User: The target is a sugar O-acyltransferase of the sialic acid O-acetyltransferase NeuD family, from Alcaligenaceae: MRKSKLVVVGAGGHGRSVAEAAMLGGSWQEIVFVDDAFAQQKSSGRWPIVSDTAHLHTVVSAGDNAVVAIGNQATRMRLFQRLADLKAMLVTVIHPNAWVSADAAVGAGTTIMAGAVVGTHATVGCGSIINANATVDHDVCLGEFAHLGVGVSLAGGVVVGDRAWLQAGVSAGYHVKVLPDSVIESGAALKVDL

The starting design is a 92-residue minibinder: SREDEELAVEIMLIFPDLFRRLARKARELDPDLKQLSEIYLIIRRHRSRIRAENILEEAKRKVREMAERYMRAVKGVRSYEEFLEVLERLAN

Folding the sequences together gives this model.
């Protein structure tokens, strides 16, 4: 039986939140960070930092379980690809207090934080962040490496492009479309023109 | 441009739908399946090719036709291993 170890790449605030969600889920006997603060910092929260990202290959072997917990979309995507090239298992971390429909399709390496909702028939791409209390309602299509900030609310049928970042408290009405790489500032209310 | 925005929206709608449908098929074949990254990465290669072509209505039609081909090709598949082999063939 393989040892239940999780490598979390990124030891900042989101990294600690992901490690906590993973710990509370109960599937992991060991959780460690990889972060570029390694030279200055031996741990983040309860968990050790064991390497920087330049030496990721010394910590992650084929079949090892890993997730990228870095907010910046381009950096998260690049590190996700490096983990995939190392043949890591890109795992999705879901906080125990999140609700994810059995009929949703969620890609690998996505992080879904406390109080988040992923509704029926929603699609979530790989490597995305659905942060605390964000709602991905029914039939929403959320792309790869997207980032929904805390309390973001997406009504049914919303489409969010790859690498888009909807900051805290953004709301989107039914069928709103957010283009790839968009950055939507905190609190914005997105509507379809009528 | 406006054409690029329309194509980007169409690609987002079709490939997320295809991924969801293929994920459902994969779970029927292997109920304990935890990772979907293989499916996603296979589909992503196809998606990247279509975006590079950047052809207005033809690309929309081509994307829909390819999604239909994927679903027809996996309809009778009986194992997850064969399922991935079929997807790889279609994406190349």
């Amino acid at each position: 039986m393989r040892k239940s170890k999780l490598v979390v790449v990124g030891a900042g605030g989101h990294g600690r939140s992901v490690a906590e969600a993973a710990m509370l889920g109960g599937s992991w006997q060991e959780i460690v960070f990889v972060d570029d603060a390694f030279a200055q910092q031996k741990s983040s929260g309860r968990w050790p930092i064991v390497s920087d990202t330049a030496h990721l290959h010394t910590v992650v072997s084929a079949g090892d379980n890993a997730v990228v917990a870095i907010g910046n979309q381009a950096t998260r995507m690049r590190l996700f690809q490096r983990l995939a090239d190392l043949k890591a298992m890109l795992v999705t971390v879901i906080h125990p207090n999140a609700w994810v429909s059995a009929d949703a399709a969620v890609g690998a390496g996505t992080t879904i934080m406390a109080g988040a909702v992923v509704g029926t028939h929603a699609t979530v791409g790989c490597g995305s962040i659905i942060n605390a209390n964000a709602t991905v309602d029914h039939d929403v299509c959320l792309g790869e490496f997207a980032h929904l900030g805390v309390g973001v609310s997406l009504a049914g049928g919303v489409v969010v492009g790859d690498r888009a970042w909807l900051q805290a408290g953004v709301s989107a009405g039914y069928h709103v479309k957010v283009l790839p790489d968009s950055v939507i500032e905190s609190g914005a209310a997105l509507k379809v023109d009528l | 441009s406006r054409e690029d925005e329309e194509l980007a929206v169409e690609i987002m709608l079709i490939f997320p739908d295809l991924f969801r449908r293929l994920a459902r098929k994969a779970r029927e074949l292997d109920p304990d399946l935890k990772q979907l990254s293989e499916i996603y990465l296979i589909i992503r290669r196809h998606r990247s090719r279509i975006r590079a072509e950047n052809i207005l209505e033809e690309a929309k039609r081509k994307v829909r036709e390819m999604a239909e081909r994927y679903m027809r090709a996996v309809k009778g598949v009986r194992s997850y291993e064969e399922f991935l082999e079929v997807l790889e063939r279609l994406a190349n």

How does it sit?

Expert: Every structure and outcome described here is computed rather than measured. Two binder helices lie across a surface made mostly of target loops. On helix 1, Met12, Leu13, Pro16 and Phe19 cover target Gly161, Val159, Cys141 and Ala105. On helix 2, Tyr40 and Arg44 meet target Glu144. Between the helices, Gln35 hydrogen-bonds to the target backbone.

User: What does Glu28Arg do?

Expert: Binder Glu28, on helix 1, has no lasting target contact. The substitution is computed to be strongly favorable, and this variant becomes the template for further changes. Arg28 makes no steady contact either, though binder Leu13 now meets target Cys141 and binder Leu41 meets target Phe80. Any benefit of the charge reversal is presumably indirect.

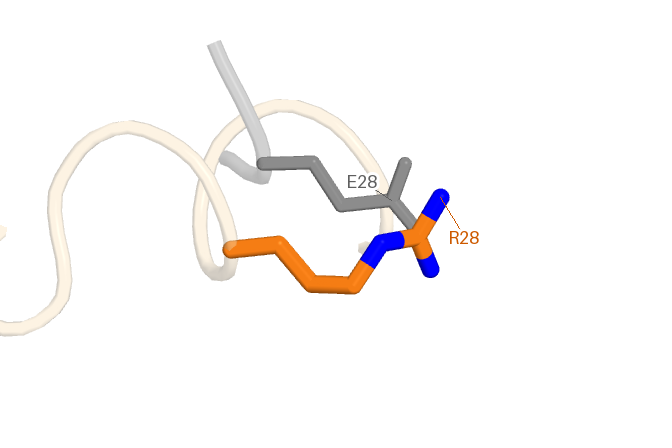
Glu28Arg, with the old side chain gray and the new orange; target residues, blue in close-ups, are too distant to appear here. The close-ups each come from a single predicted structure, whose polar contacts are dashed; the text counts only contacts that most of the models share.

User: What about Met12Pro?

Expert: In the template, Met12 rests against target Gly161 and Asp162. Proline is computed to be highly unfavorable. It only grazes target Cys141 and Val159, and hydrogen bonds rearrange elsewhere. It probably both removes packing and strains helix 1.

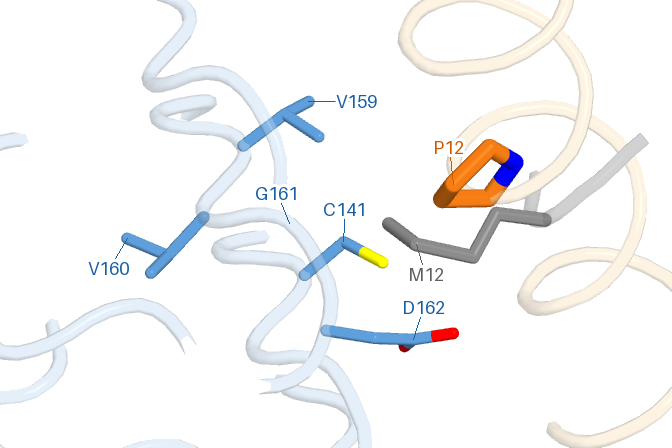
Met12Pro beside target Cys141, Val159, Gly161 and Asp162.

User: And Phe15Lys?

Expert: Binder Phe15, on helix 1, just brushes target Glu144. This variant is computed to be very unfavorable, with no reliable placement on the target. So slight a contact doesn't explain that; the ring may support the binder's own fold.

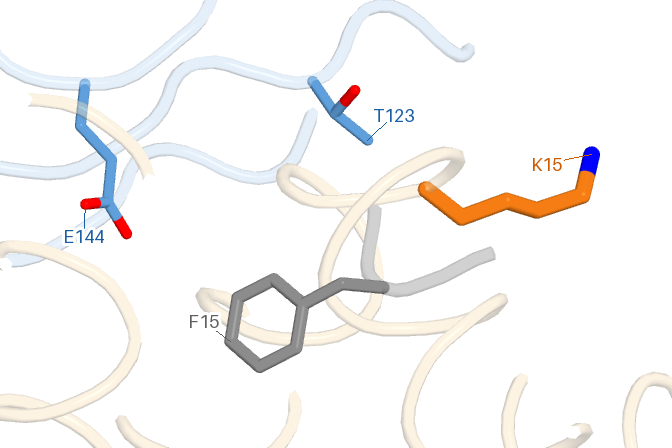
Phe15Lys laid onto the template's pose, near target Thr123 and Glu144.

User: How does Arg27His fare?

Expert: From helix 1, Arg27 hydrogen-bonds to the backbone of target Ala102 and Ala104. The change is computed to be strongly unfavorable, leaving the binding mode uncertain. Histidine is probably too short to bridge those backbone groups.

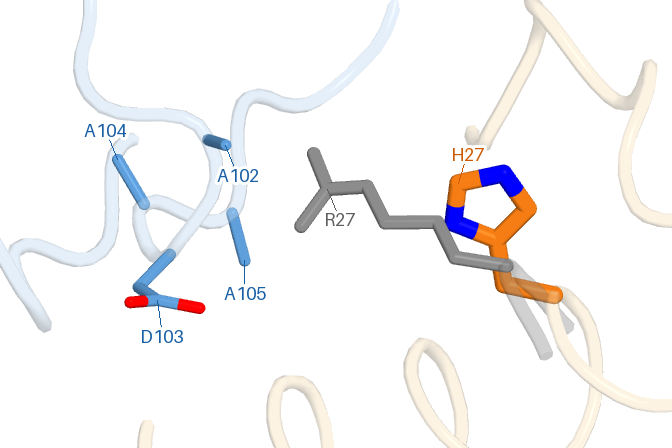
Arg27His beside target Ala102 and Ala104.

User: What happens with Tyr40His?

Expert: Tyr40, on helix 2, lies against target Gly107, Gly125, Cys126 and Glu144, hydrogen-bonding to Glu144 and the Cys126 backbone. Histidine here is computed to be highly unfavorable. It holds no steady contact, the binder shifts, and helix 1 loses some packing. The smaller ring likely cannot match tyrosine's coverage and reach.

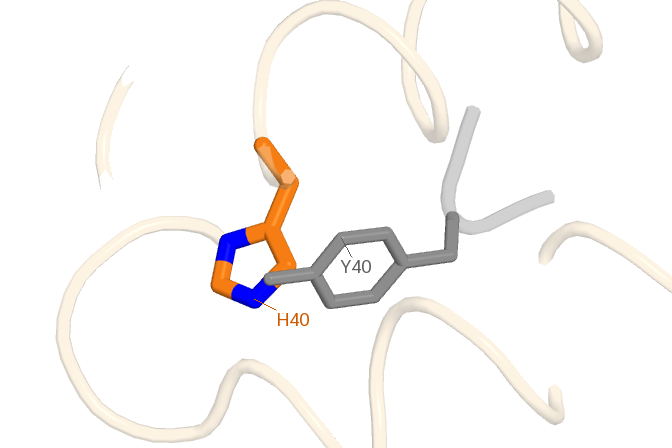
Tyr40His, with the old binder laid onto the new pose and no target residue near enough to draw.

User: And Phe19Leu?

Expert: Binder Phe19 covers target Ala105, Val106 and Gly107. The result is computed to be very unfavorable, and no dependable pose emerges. Hydrophobicity alone seems insufficient: a flat ring may fit this loop better than a branched chain.

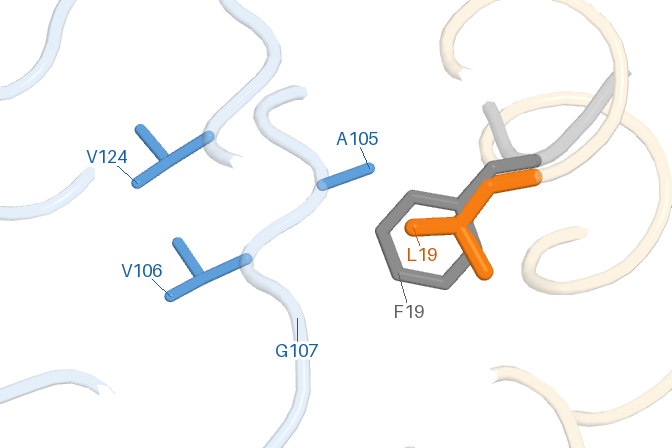
Phe19Leu against target Ala105, Val106 and Gly107.

User: What about Arg44Leu?

Expert: Binder Arg44 leans on target Cys126 and forms a salt bridge with target Glu144. Leucine is computed to be strongly unfavorable. It only skims both residues, and the binder moves, gaining some contacts but losing part of Phe19's packing. The charge pair probably helps position helix 2.

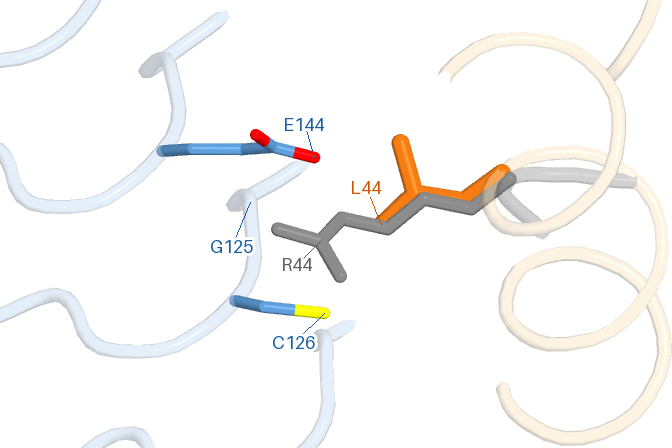
Arg44Leu near target Cys126 and Glu144, with the old binder laid onto the new pose.

User: What does Ile55Glu do?

Expert: Ile55 sits in a binder loop with no persistent target contact. The substitution is computed to be favorable and joins Glu28Arg in the template. Glu55 also lacks a steady partner, so contacts don't explain the gain. A charged residue may simply suit this loop better.

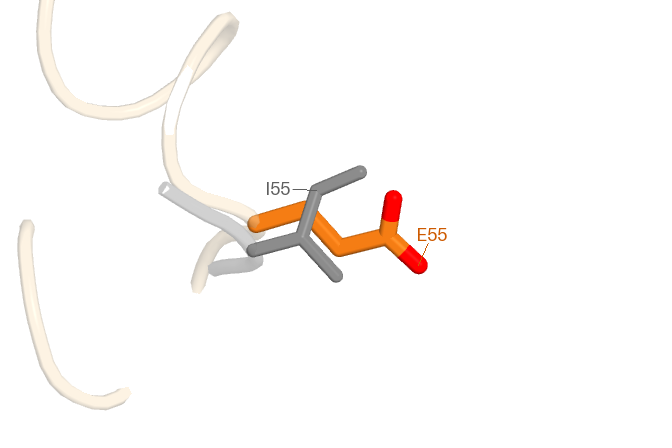
Ile55Glu, with no target residue close enough to show.

User: And Leu13Pro?

Expert: Binder Leu13 nestles against target Cys141 and Val159. This variant is computed to be highly unfavorable and cannot be placed with confidence. Proline likely gives up hydrophobic packing and, lacking a backbone NH, disrupts helix 1.

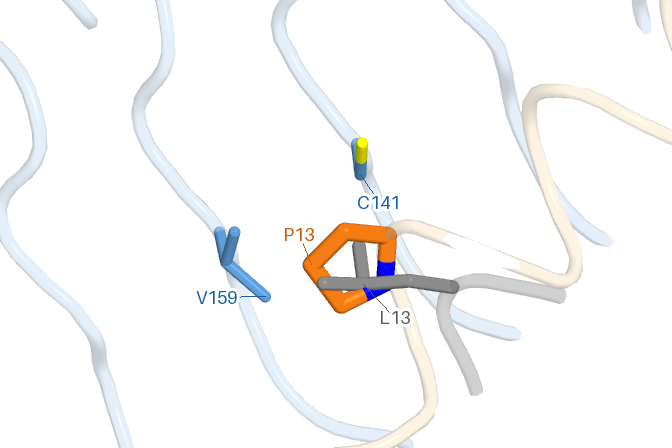
Leu13Pro beside target Cys141 and Val159.

User: How does Gln35Asp fare?

Expert: In the template, Gln35 touches target Val91 and hydrogen-bonds to the backbone of target Thr92. Aspartate is computed to be very unfavorable. It keeps no stable contact, perhaps because it is shorter and its charged side chain cannot donate a hydrogen bond.

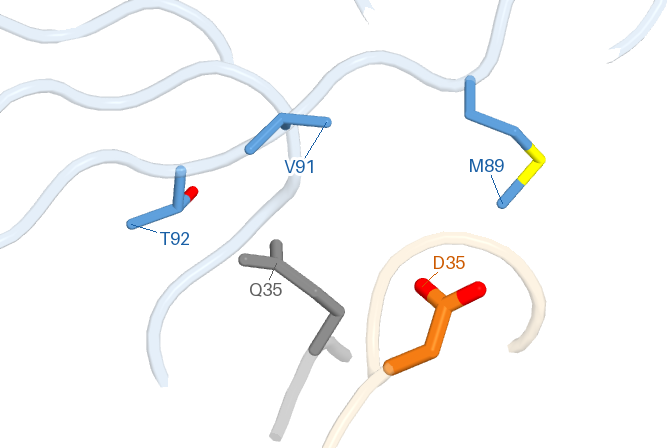
Gln35Asp near target Met89, Val91 and Thr92.

User: What about Gln35His?

Expert: This replaces the same glutamine, against target Val91 and Thr92. It too is computed to be strongly unfavorable, with no trustworthy pose. Histidine can donate hydrogen bonds, so the two variants together suggest that the reach and geometry of glutamine's amide matter.

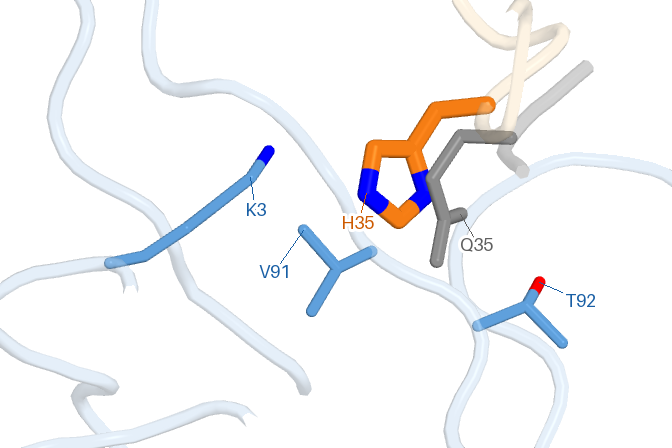
Gln35His near target Lys3, Val91 and Thr92.

User: And Pro16His?

Expert: Binder Pro16 sits against target Thr123 and Cys141. Histidine is computed to be strongly favorable and enters the template. It keeps both contacts, adds target Val124 and hydrogen-bonds to Thr123, while binder Val9 and Gln35 gain packing. The new bond, relief of proline's strain on the helix, or both may be responsible.

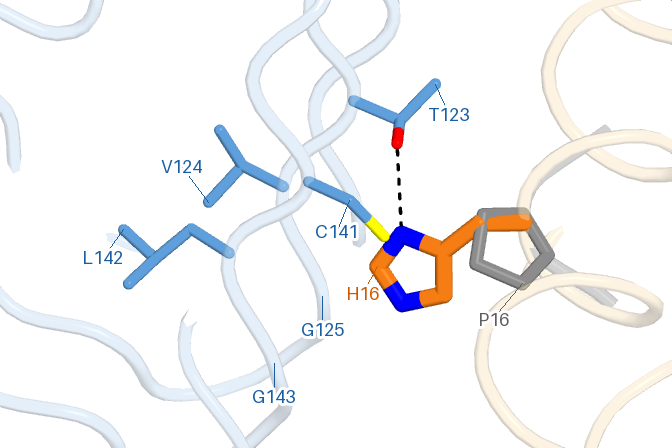
Pro16His among target Thr123, Val124 and Cys141.

User: What happens with Arg47Tyr?

Expert: Arg47, on helix 2, currently forms a salt bridge with target Glu144. The change is computed to be about neutral, so the template keeps arginine. Tyr47 finds no steady partner, and binder Tyr40 and Arg44 lose some contacts with Glu144. This second salt bridge appears dispensable, though it is unclear why the other losses cost so little.

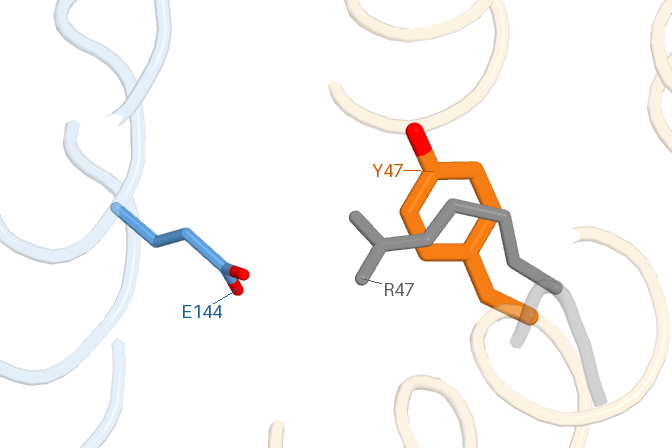
Arg47Tyr beside target Glu144.

User: What about His16Asn?

Expert: Binder His16 touches target Thr123, Val124 and Cys141, with a hydrogen bond to Thr123. Asparagine is computed to make little difference, and histidine stays. Asn16 loses Val124 but keeps the Thr123 bond and adds one to the backbone of target Leu142. Either polar side chain seems able to serve this site.

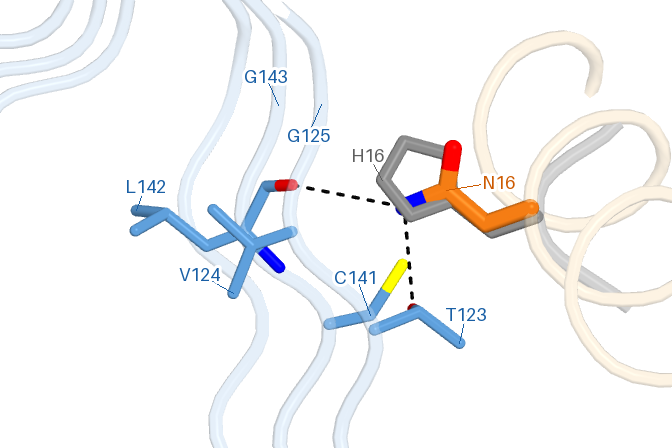
His16Asn among target Thr123, Val124, Cys141 and Leu142.

User: And Ala23Arg?

Expert: Ala23, on helix 1, lightly touches target Ala105. The substitution is computed to be unfavorable. Arg23 packs against Ala105 and hydrogen-bonds to the backbone of target Ala102 and Ala104, but binder Arg27 loses its bond to Ala104, and binder Gln35 loses its Val91 packing and Thr92 bond on the target. The arginines probably compete for one site.

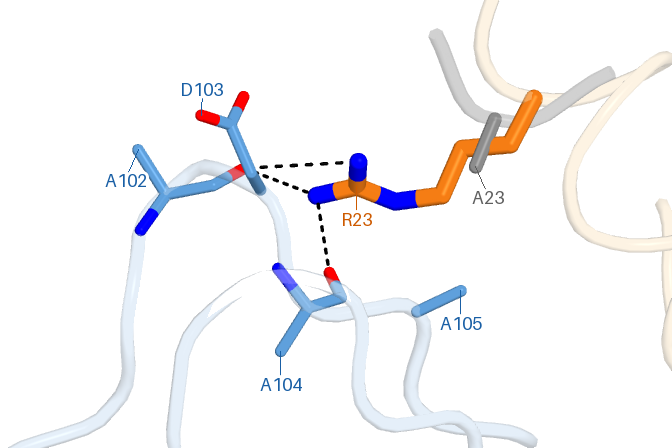
Ala23Arg beside target Ala102, Ala104 and Ala105.

User: How does Glu6Arg fare?

Expert: Glu6, early in helix 1, makes only glancing contact with target Lys177 and Leu179. The reversal is computed to be roughly neutral and is not carried forward. Arg6 has no lasting contact, suggesting that this edge position contributes little.

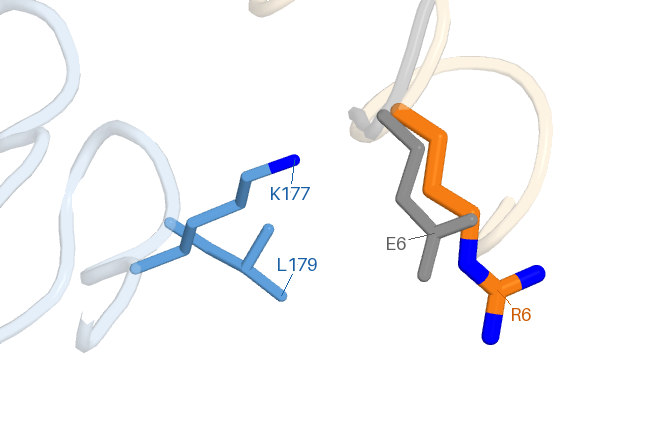
Glu6Arg near target Lys177 and Leu179.

User: Which design is best overall?

Expert: The template carrying Pro16His, Glu28Arg and Ile55Glu is computed to be far more favorable than the start, with a confidently predicted interface. Its sequence is: SREDEELAVEIMLIFHDLFRRLARKARRLDPDLKQLSEIYLIIRRHRSRIRAENELEEAKRKVREMAERYMRAVKGVRSYEEFLEVLERLAN

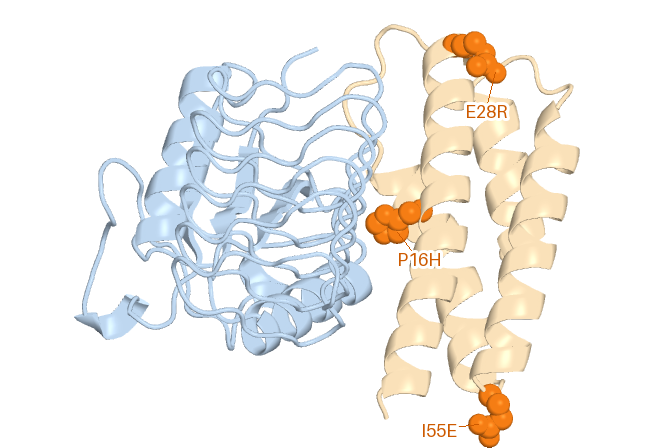
The final complex, with the target pale blue, the binder pale orange and the side chains changed from the start as orange spheres.

User: What does this target want from a binder?

Expert: The predictions favor two helices that cover the target's loops and hydrogen-bond to their backbone. On helix 1, that means hydrophobic Met12 and Leu13 near target Cys141, histidine or asparagine at 16 for target Thr123, aromatic Phe19 over target Ala105 to Gly107, and the long Arg27 reaching target Ala102 and Ala104. In the binder's loop, they favor Gln35's amide at target Thr92. On helix 2, they favor Tyr40's ring and hydroxyl and Arg44's positive charge around target Cys126 and Glu144.

Away from the contacts, binder Arg28 and Glu55 are predicted to help, while positions 6 and 47 tolerate the changes tried. The predictions argue against proline in helix 1, lysine replacing binder Phe15, shorter side chains at binder positions 19, 27, 35, 40 and 44, and an arginine at 23 reaching for backbone that Arg27 already holds.